# Fitting a minibinder to a phosphotransferase EIIA protein

The site on the ascorbate-specific PTS system EIIA component from Mycoplasmoidales posed a mixed chemical problem. Greasy helical side chains lay close to loops bearing charges, histidines and exposed backbone, so a binder had to cover the former without leaving the latter short of hydrogen-bond partners. All structures and binding outcomes here were computed, not measured.

Target sequence: MTSNDLIAFHKGNISWQESIRLAVSLLVKNNIAESGLADEIIKSTLKYGPYYVIAEKVALAHTAVCEYNKKPGMSLVIFENAIKFSENQKHEVNLLFCMSAIDSDSHMGILQKFANTLSQKDIVSKILNESDKTKIYEIFKGLI

Starting binder: GVKKIKEEIWTFFSLKHDGKEVAAFVRDGRANVHVKTDKGLKEVPLKNITDEEIEKILRDNEGDIDKILEIVEKLAQ

A model of the two together, with the target as the first chain:
């Protein structure tokens, strides 16, 4: 595993379902999750709506801990063209994080660290304007 | 006690008590509340709720996270 395998840049338009599959695929490549996690997240999204869209540009895709979570971890896909998670423009996303948690403690720990990191000044614009994956990894210090 | 991260368009709350825990993201009249109890982790999405309302629930019940879960599950119905 290299430090750059959990972050991807994506150009073009894709559906929100395919965006989830892409973000999960990075976790699968790194043995953090199995591909069934994408189907679980999509099912949860269809049932409850896109509850994990935290800001207009930011989502933390996840579902309840399931058999497809192998290690705690997170991926990030950075979309040039915003992903539309619903007809509501407030659900448009350029930074799609996807988390894997293996138990309640890892789940809650990731949420706390994510909130702390996302609260840094201008963090969303800083990431969107950064082309060097290594610098993006440094921002997330062990989350990614 | 209840910890709060207030951002321009979202708020995050966390609370730990007696090995139980709450974490919640609140934005645009919606909340996503995560509750760890002895029975495991539950995630409760809520509509039509403000960060002030979530804060009040947490602060009024910070010694009883099982009660917090009961309250948010009823609100989700």
């Amino acid at each position: 595993m290299t430090s750059n395998d959990l972050i991807a840049f994506h150009k073009g338009n894709i559906s929100w379902q395919e965006s989830i599959r892409l973000a999960v695929s990075l976790l699968v490549k790194n043995n953090i999750a199995e591909s069934g996690l994408a189907d679980e997240i999509i099912k949860s999204t269809l049932k409850y709506g896109p509850y994990y869209v935290i800001a207009e540009k930011v989502a933390l895709a996840h579902t309840a801990v399931c058999e497809y979570n192998k290690k705690p971890g997170m991926s990030l896909v950075i979309f040039e063209n915003a992903i539309k998670f619903s007809e509501n423009q407030k659900h448009e996303v350029n930074l799609l994080f996807c988390m894997s948690a293996i138990d309640s403690d890892s789940h809650m720990g990731i949420l706390q660290k994510f909130a702390n990191t996302l609260s840094q000044k201008d963090i969303v614009s800083k990431i969107l304007n950064e082309s060097d994956k290594t610098k993006i990894y440094e921002i997330f210090k062990g989350l990614i | 006690g209840v910890k709060k991260i207030k951002e321009e368009i979202w708020t995050f709350f966390s609370l730990k008590h007696d090995g139980k825990e709450v974490a919640a993201f609140v934005r645009d009249g919606r909340a996503n509340v995560h509750v760890k109890t002895d029975k495991g982790l539950k995630e409760v999405p809520l509509k039509n709720i403000t960060d002030e309302e979530i804060e009040k629930i947490l602060r009024d019940n910070e010694g009883d996270i099982d009660k917090i879960l009961e309250i948010v599950e009823k609100l989700a119905q």

The 77-residue minibinder met the site with its strands and loops. Every mutation was in the binder, and each mutant was compared with the incumbent, the best design up to that point.

## The central strands and their flanks

The first mutant combined I5M, F12P and F25L. Binder I5 had rested against target A115 and N116, F12 against Q112 and A115, and F25 against I54 and A115. Together, the mutations were predicted to be severely damaging. No reliable binding arrangement emerged. Proline lacks the backbone NH that pairs strands and may have distorted the sheet, although the loss of two aromatic rings could also have mattered.

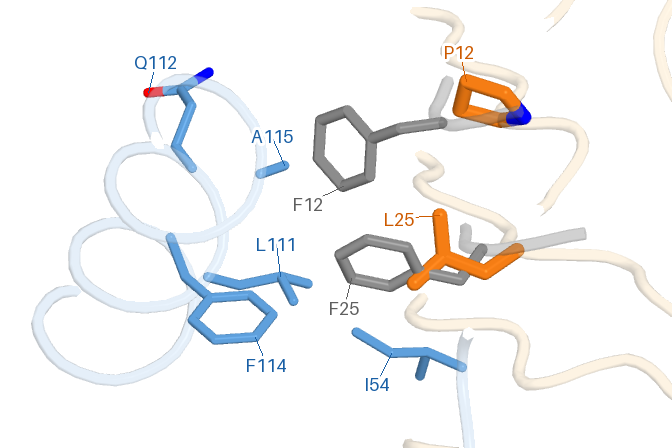
F25L and F12P near target I54, L111, Q112, F114 and A115, with old side chains gray, new ones orange and target residues blue. In every panel, a dashed line is a polar contact in that particular model; the text goes by what most predictions agree on, which may be fewer bonds.

Next came E7Q, E8K and R27Y. Binder E7 had touched target S119, E8 had no lasting partner, and R27 had lain along I54, A55 and K90, hydrogen-bonding to the K90 backbone. Predicted affinity increased, and this mutant became the incumbent. Y27 kept those contacts, reached target V53 and E56, and added a bond to the E56 backbone. Nearby, binder F25 gained F114, and D28 bonded to N88. Tyrosine plausibly suited this loop by offering a flat ring and a hydroxyl together. Q7 and K8 made no new contacts, but their share of the gain could not be separated.

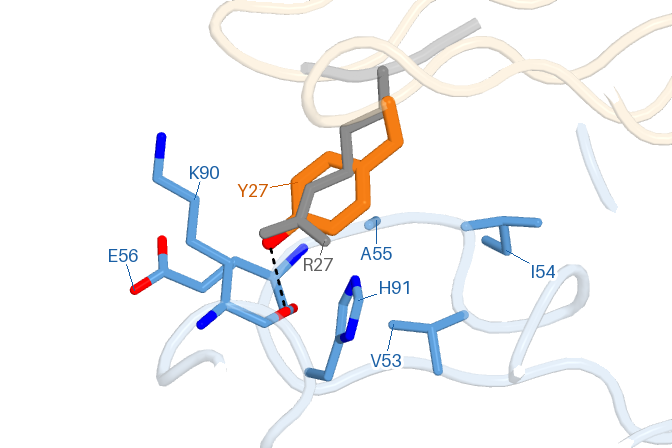
R27Y beside target V53, I54, A55, E56, K90 and H91.

E43K reversed the charge of a binder residue that had touched and hydrogen-bonded to target H62. Predicted binding was far weaker. K43 found no consistent partner, and the binder settled into a different pose. A carboxylate can accept a hydrogen bond from histidine whereas a charged lysine cannot, so this bond probably helped position the binder.

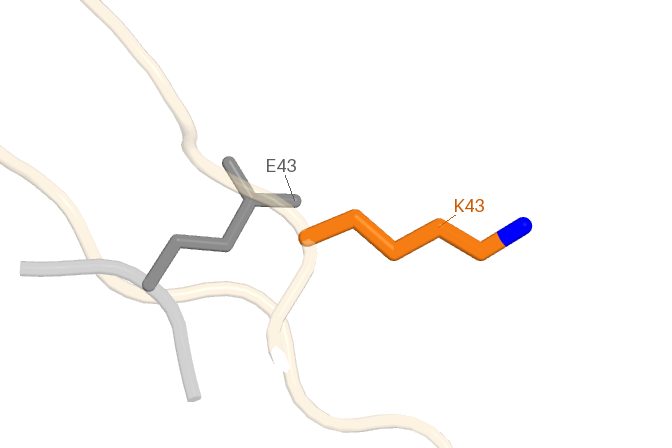
E43K with the old binder laid onto the new pose, and no target residue close enough to draw.

Another mutant carried F12I, E43P and K47Q. In the incumbent, F12 covered target L111, Q112 and A115, E43 bonded to H62, and K47 grazed Y48. The set was predicted to destabilize the complex greatly. I12 retained only A115, P43 lay against A64, and Q47 still only skimmed Y48. Binder I5 and S14 also lost contacts with the helix. Although binder N32 and H34 now bonded to H62, this apparently could not offset the combined losses.

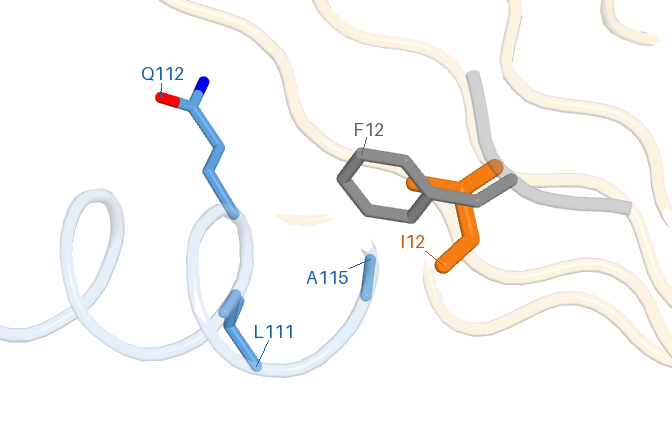
F12I facing target L111, Q112 and A115.

F12W, F25L and N32Q altered the ring over target L111, Q112 and A115, the ring over I54, F114 and A115, and an amide beside Y51. The combination was predicted to be strongly deleterious. W12 and Q32 kept their predecessors' partners, but L25 reached only I54, and binder I5 lost the helix. Leucine may have underfilled its space, or the bulkier tryptophan may have nudged the sheet away.

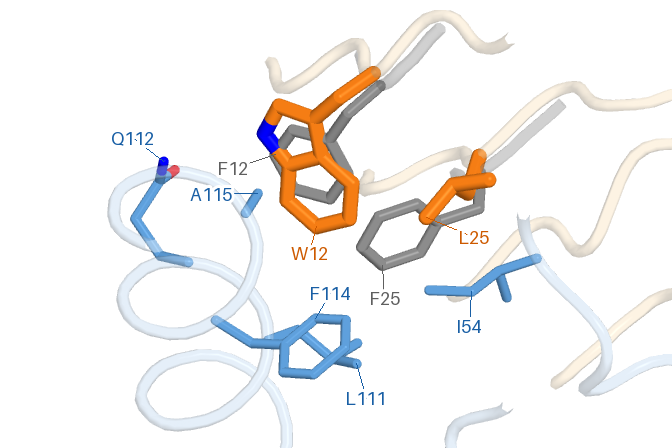
F12W and F25L among target I54, L111, Q112, F114 and A115.

## Around the target loop at I54 to E56

I9D placed an acid in a binder loop where isoleucine had leaned against target E56. This was predicted to be beneficial, and D9 joined Q7, K8 and Y27 in the incumbent. The aspartate hydrogen-bonded to the E56 backbone, while neighbouring binder W10 gained contact with A115. That backbone bond apparently outweighed any repulsion between the two nearby carboxylates.

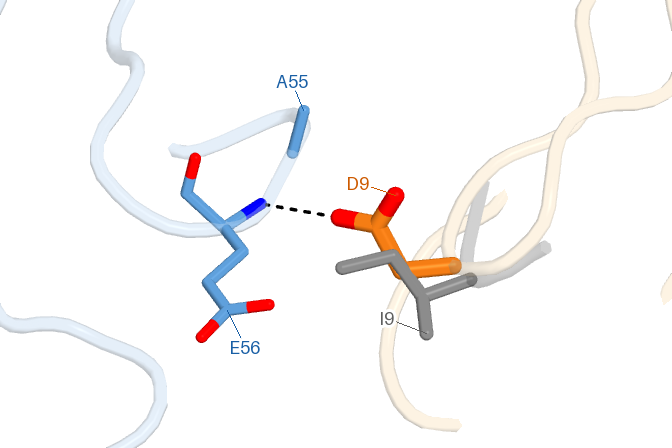
I9D next to target A55 and E56.

I5R, D9M and F25W were then introduced together. I5 had touched target A115 and N116, D9 had held the E56 backbone, and F25 had covered I54, F114 and A115. Predicted affinity decreased. R5 added a hydrogen bond to N116, and W25 reached L118 and bonded to the I54 backbone. However, M9 merely brushed K90, and binder W10 lost A115. The mutant thus gave up what I9D had brought, one plausible cause of the decline.

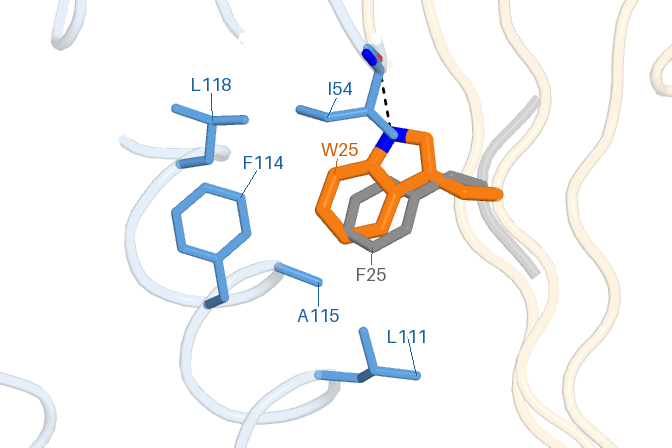
F25W among target I54, L111, F114, A115 and L118.

## The helical face and its polar rim

In the mutant with K3E, H17E and H34N, only H34 had engaged the target, touching H62, M108 and L111 and hydrogen-bonding to H107. The mutations were predicted to be neutral, so the incumbent stayed. N34 lost H62 but preserved the rest, suggesting that an amide could stand in for the imidazole. E3 and E17 remained without regular partners.

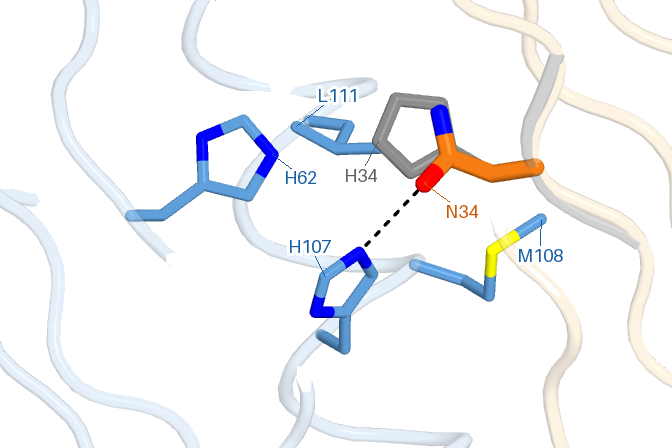
H34N near target H62, H107, M108 and L111.

Q7K, E21A and R30K changed residues that had touched target S119, rested on M108 and grazed H91, respectively. Predicted binding was about the same. K7 added a bond to the S119 backbone, A21 nearly lost M108, and K30 stayed at the fringe of H91. These contacts were probably minor, though small gains and losses might have cancelled.

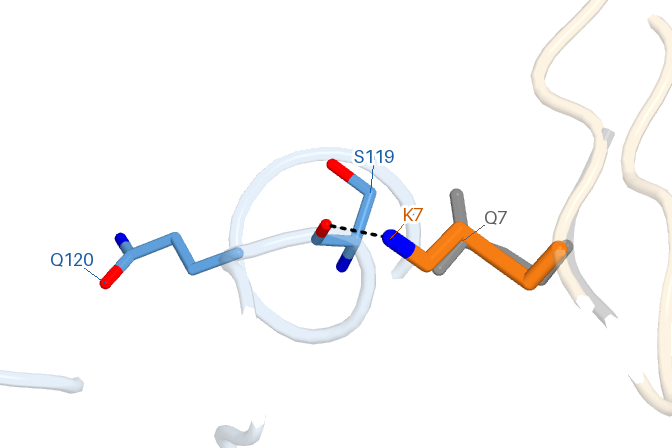
Q7K beside target S119 and Q120.

F12Q, made alone, replaced the ring covering target L111, Q112 and A115. It was predicted to be highly damaging. Q12 touched only A115 and bonded to its backbone, while binder I5 and W10 both lost that alanine. A new hydrogen bond seemed a poor exchange for a broad nonpolar surface against the helix.

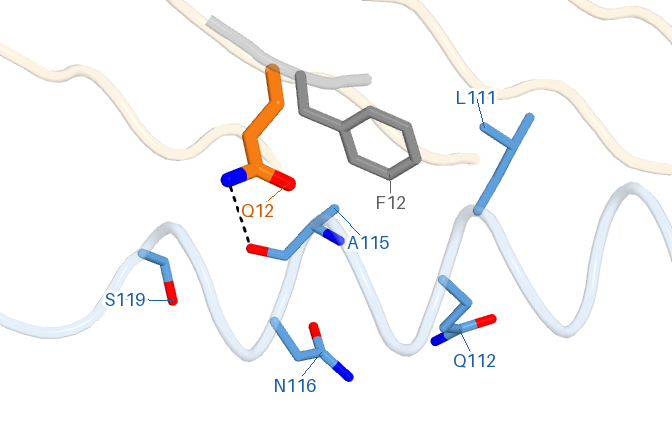
F12Q against target L111, Q112, A115, N116 and S119.

D9N removed the charge from the residue bonded to the backbone of target E56. The swap was predicted to be tolerated, with no clear gain, and D9 was retained. N9 preserved the backbone bond and made further contact with E56, including another hydrogen bond. The shared backbone bond therefore appeared more important than the charge.

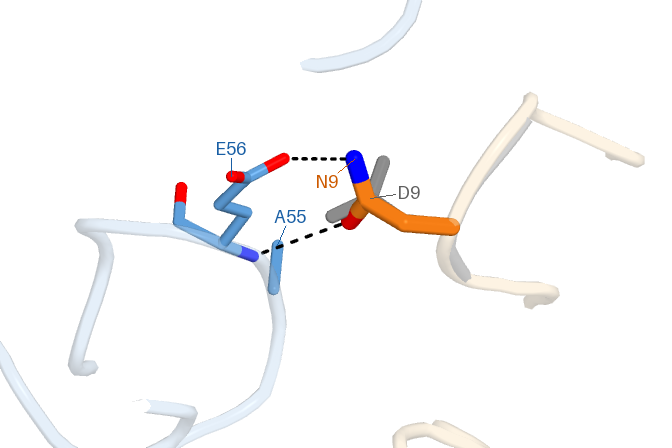
D9N alongside target A55 and E56.

V22P, F25Y and L41R followed. V22 had skimmed target M108, F25 had covered I54, F114 and A115, and L41 had lain against H107 and M108 with its backbone bonded to S104. Predicted affinity decreased sharply. P22 still grazed M108, Y25 bonded to the backbone of L111 and A115, and R41 bonded to H107 but lost M108 and the bond to S104. Proline within a strand, a hydroxyl in a greasy patch and the loss of leucine were all plausible causes.

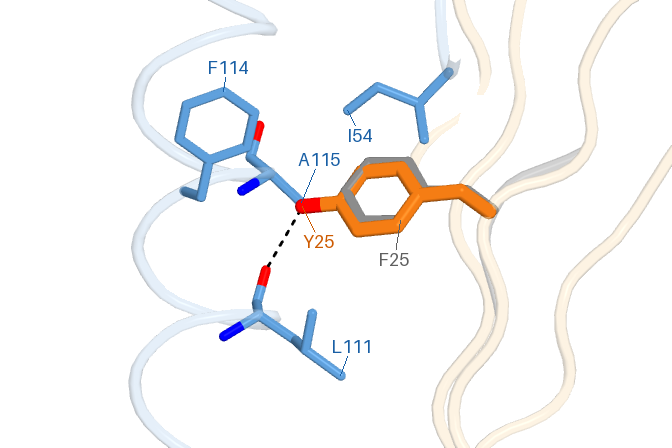
F25Y near target I54, L111, F114 and A115.

R30A trimmed a side chain that had only brushed target H91. It was predicted to be neutral. A30 made no persistent contact, implying that the arginine had contributed little.

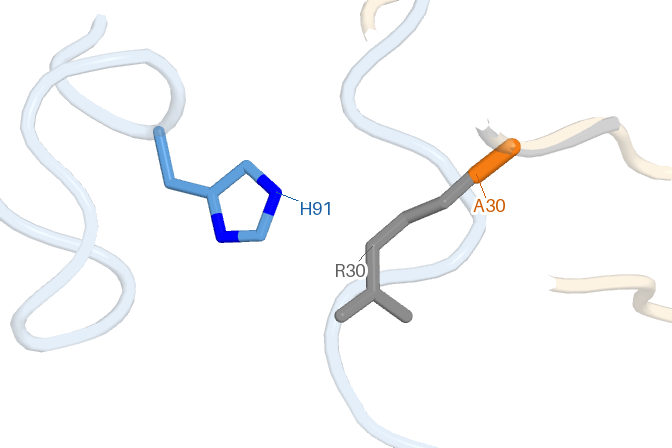
R30A near target H91.

S14R lengthened a residue hydrogen-bonded to target Q112. Predicted binding was essentially unchanged, and the incumbent again stayed. R14 kept the bond, while binder E21 lost M108. This position apparently had room for either a short or a long polar side chain.

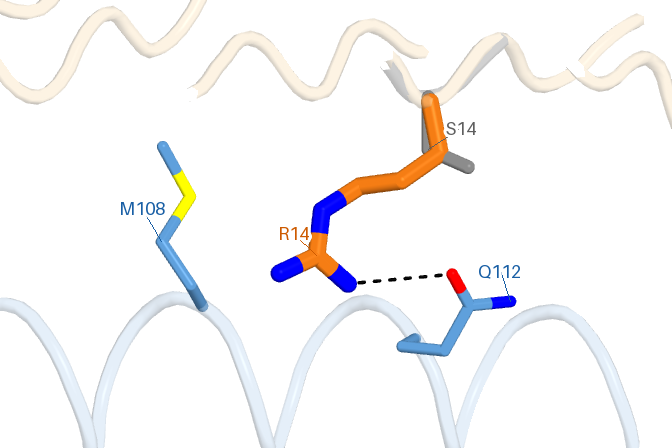
S14R beside target M108 and Q112.

## The aromatic residues around target A115

Q7N, W10H and F25L each shrank a side chain. Q7 had touched target S119, W10 had spanned A55, A115, L118 and S119, and F25 had covered I54, F114 and A115. The trio was predicted to destabilize the complex. N7 kept S119, but H10 retained only A55 and L118, and L25 only I54. Binder I5 also lost A115. Uncovering this part of the helix was the likely cost, though no single mutation could be blamed.

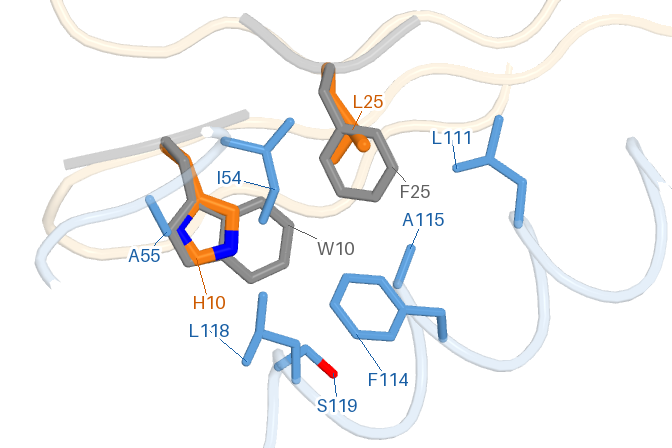
W10H and F25L near target I54, A55, L111, F114, A115, L118 and S119.

F12L, V22E and E43D replaced the ring over target L111, Q112 and A115, the valine skimming M108, and the glutamate bonded to H62. Predicted binding was weaker. L12 lost L111, E22 still only grazed M108, and D43 touched A64 instead of H62. New hydrogen bonds elsewhere, including binder N32 to H62, did not compensate. Leucine was perhaps too small and aspartate too short to reproduce the original fit.

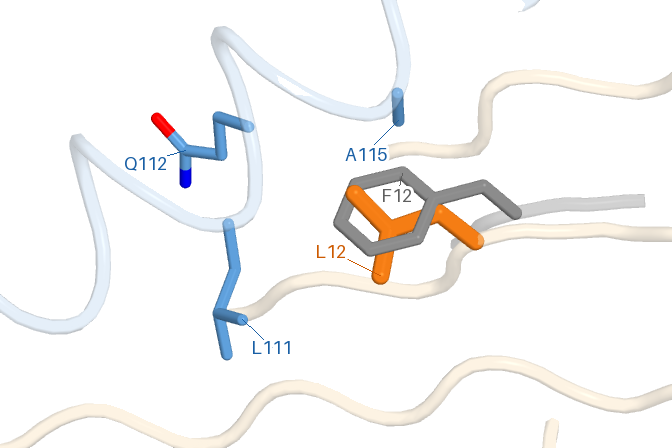
F12L facing target L111, Q112 and A115.

## What the target wanted from a binder

The best design carried E7Q, E8K, I9D and R27Y. Its predicted binding was far stronger than that of the starting binder, and its interface was modelled with confidence.

Final binder: GVKKIKQKDWTFFSLKHDGKEVAAFVYDGRANVHVKTDKGLKEVPLKNITDEEIEKILRDNEGDIDKILEIVEKLAQ

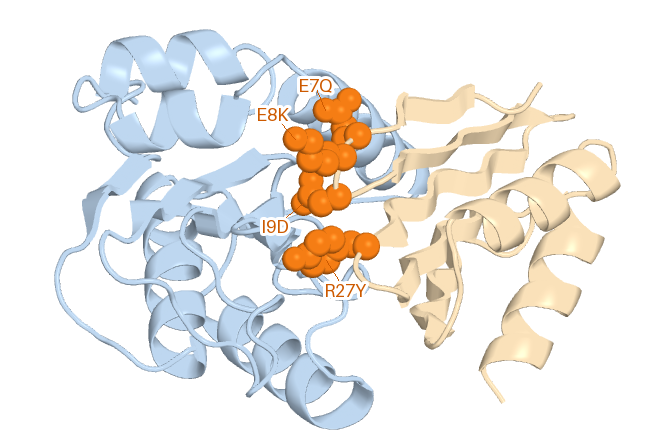
The whole final complex, with the target pale blue, the binder pale orange and side chains that differ from the start as orange spheres.

The predictions favored aromatic cover for the patch formed by target I54, L111, F114, A115 and L118. Phenylalanine at binder position 12 had the clearest support, since its loss alone was costly. The evidence for F25 and W10 came only from combined mutations.

Around that patch, they favored specific polar contacts: glutamate at binder position 43 for target H62, and aspartate or asparagine at position 9 for the E56 backbone. Tyrosine at position 27, lying between the target's E56 and K90 loops, was part of a beneficial set. Binder positions 7, 14, 21, 30 and 34 accepted some variation.

The predictions argued against reversing the charge at position 43 or trading central aromatic contacts for extra hydrogen bonds. Less directly, they also disfavored proline within the binder's strands.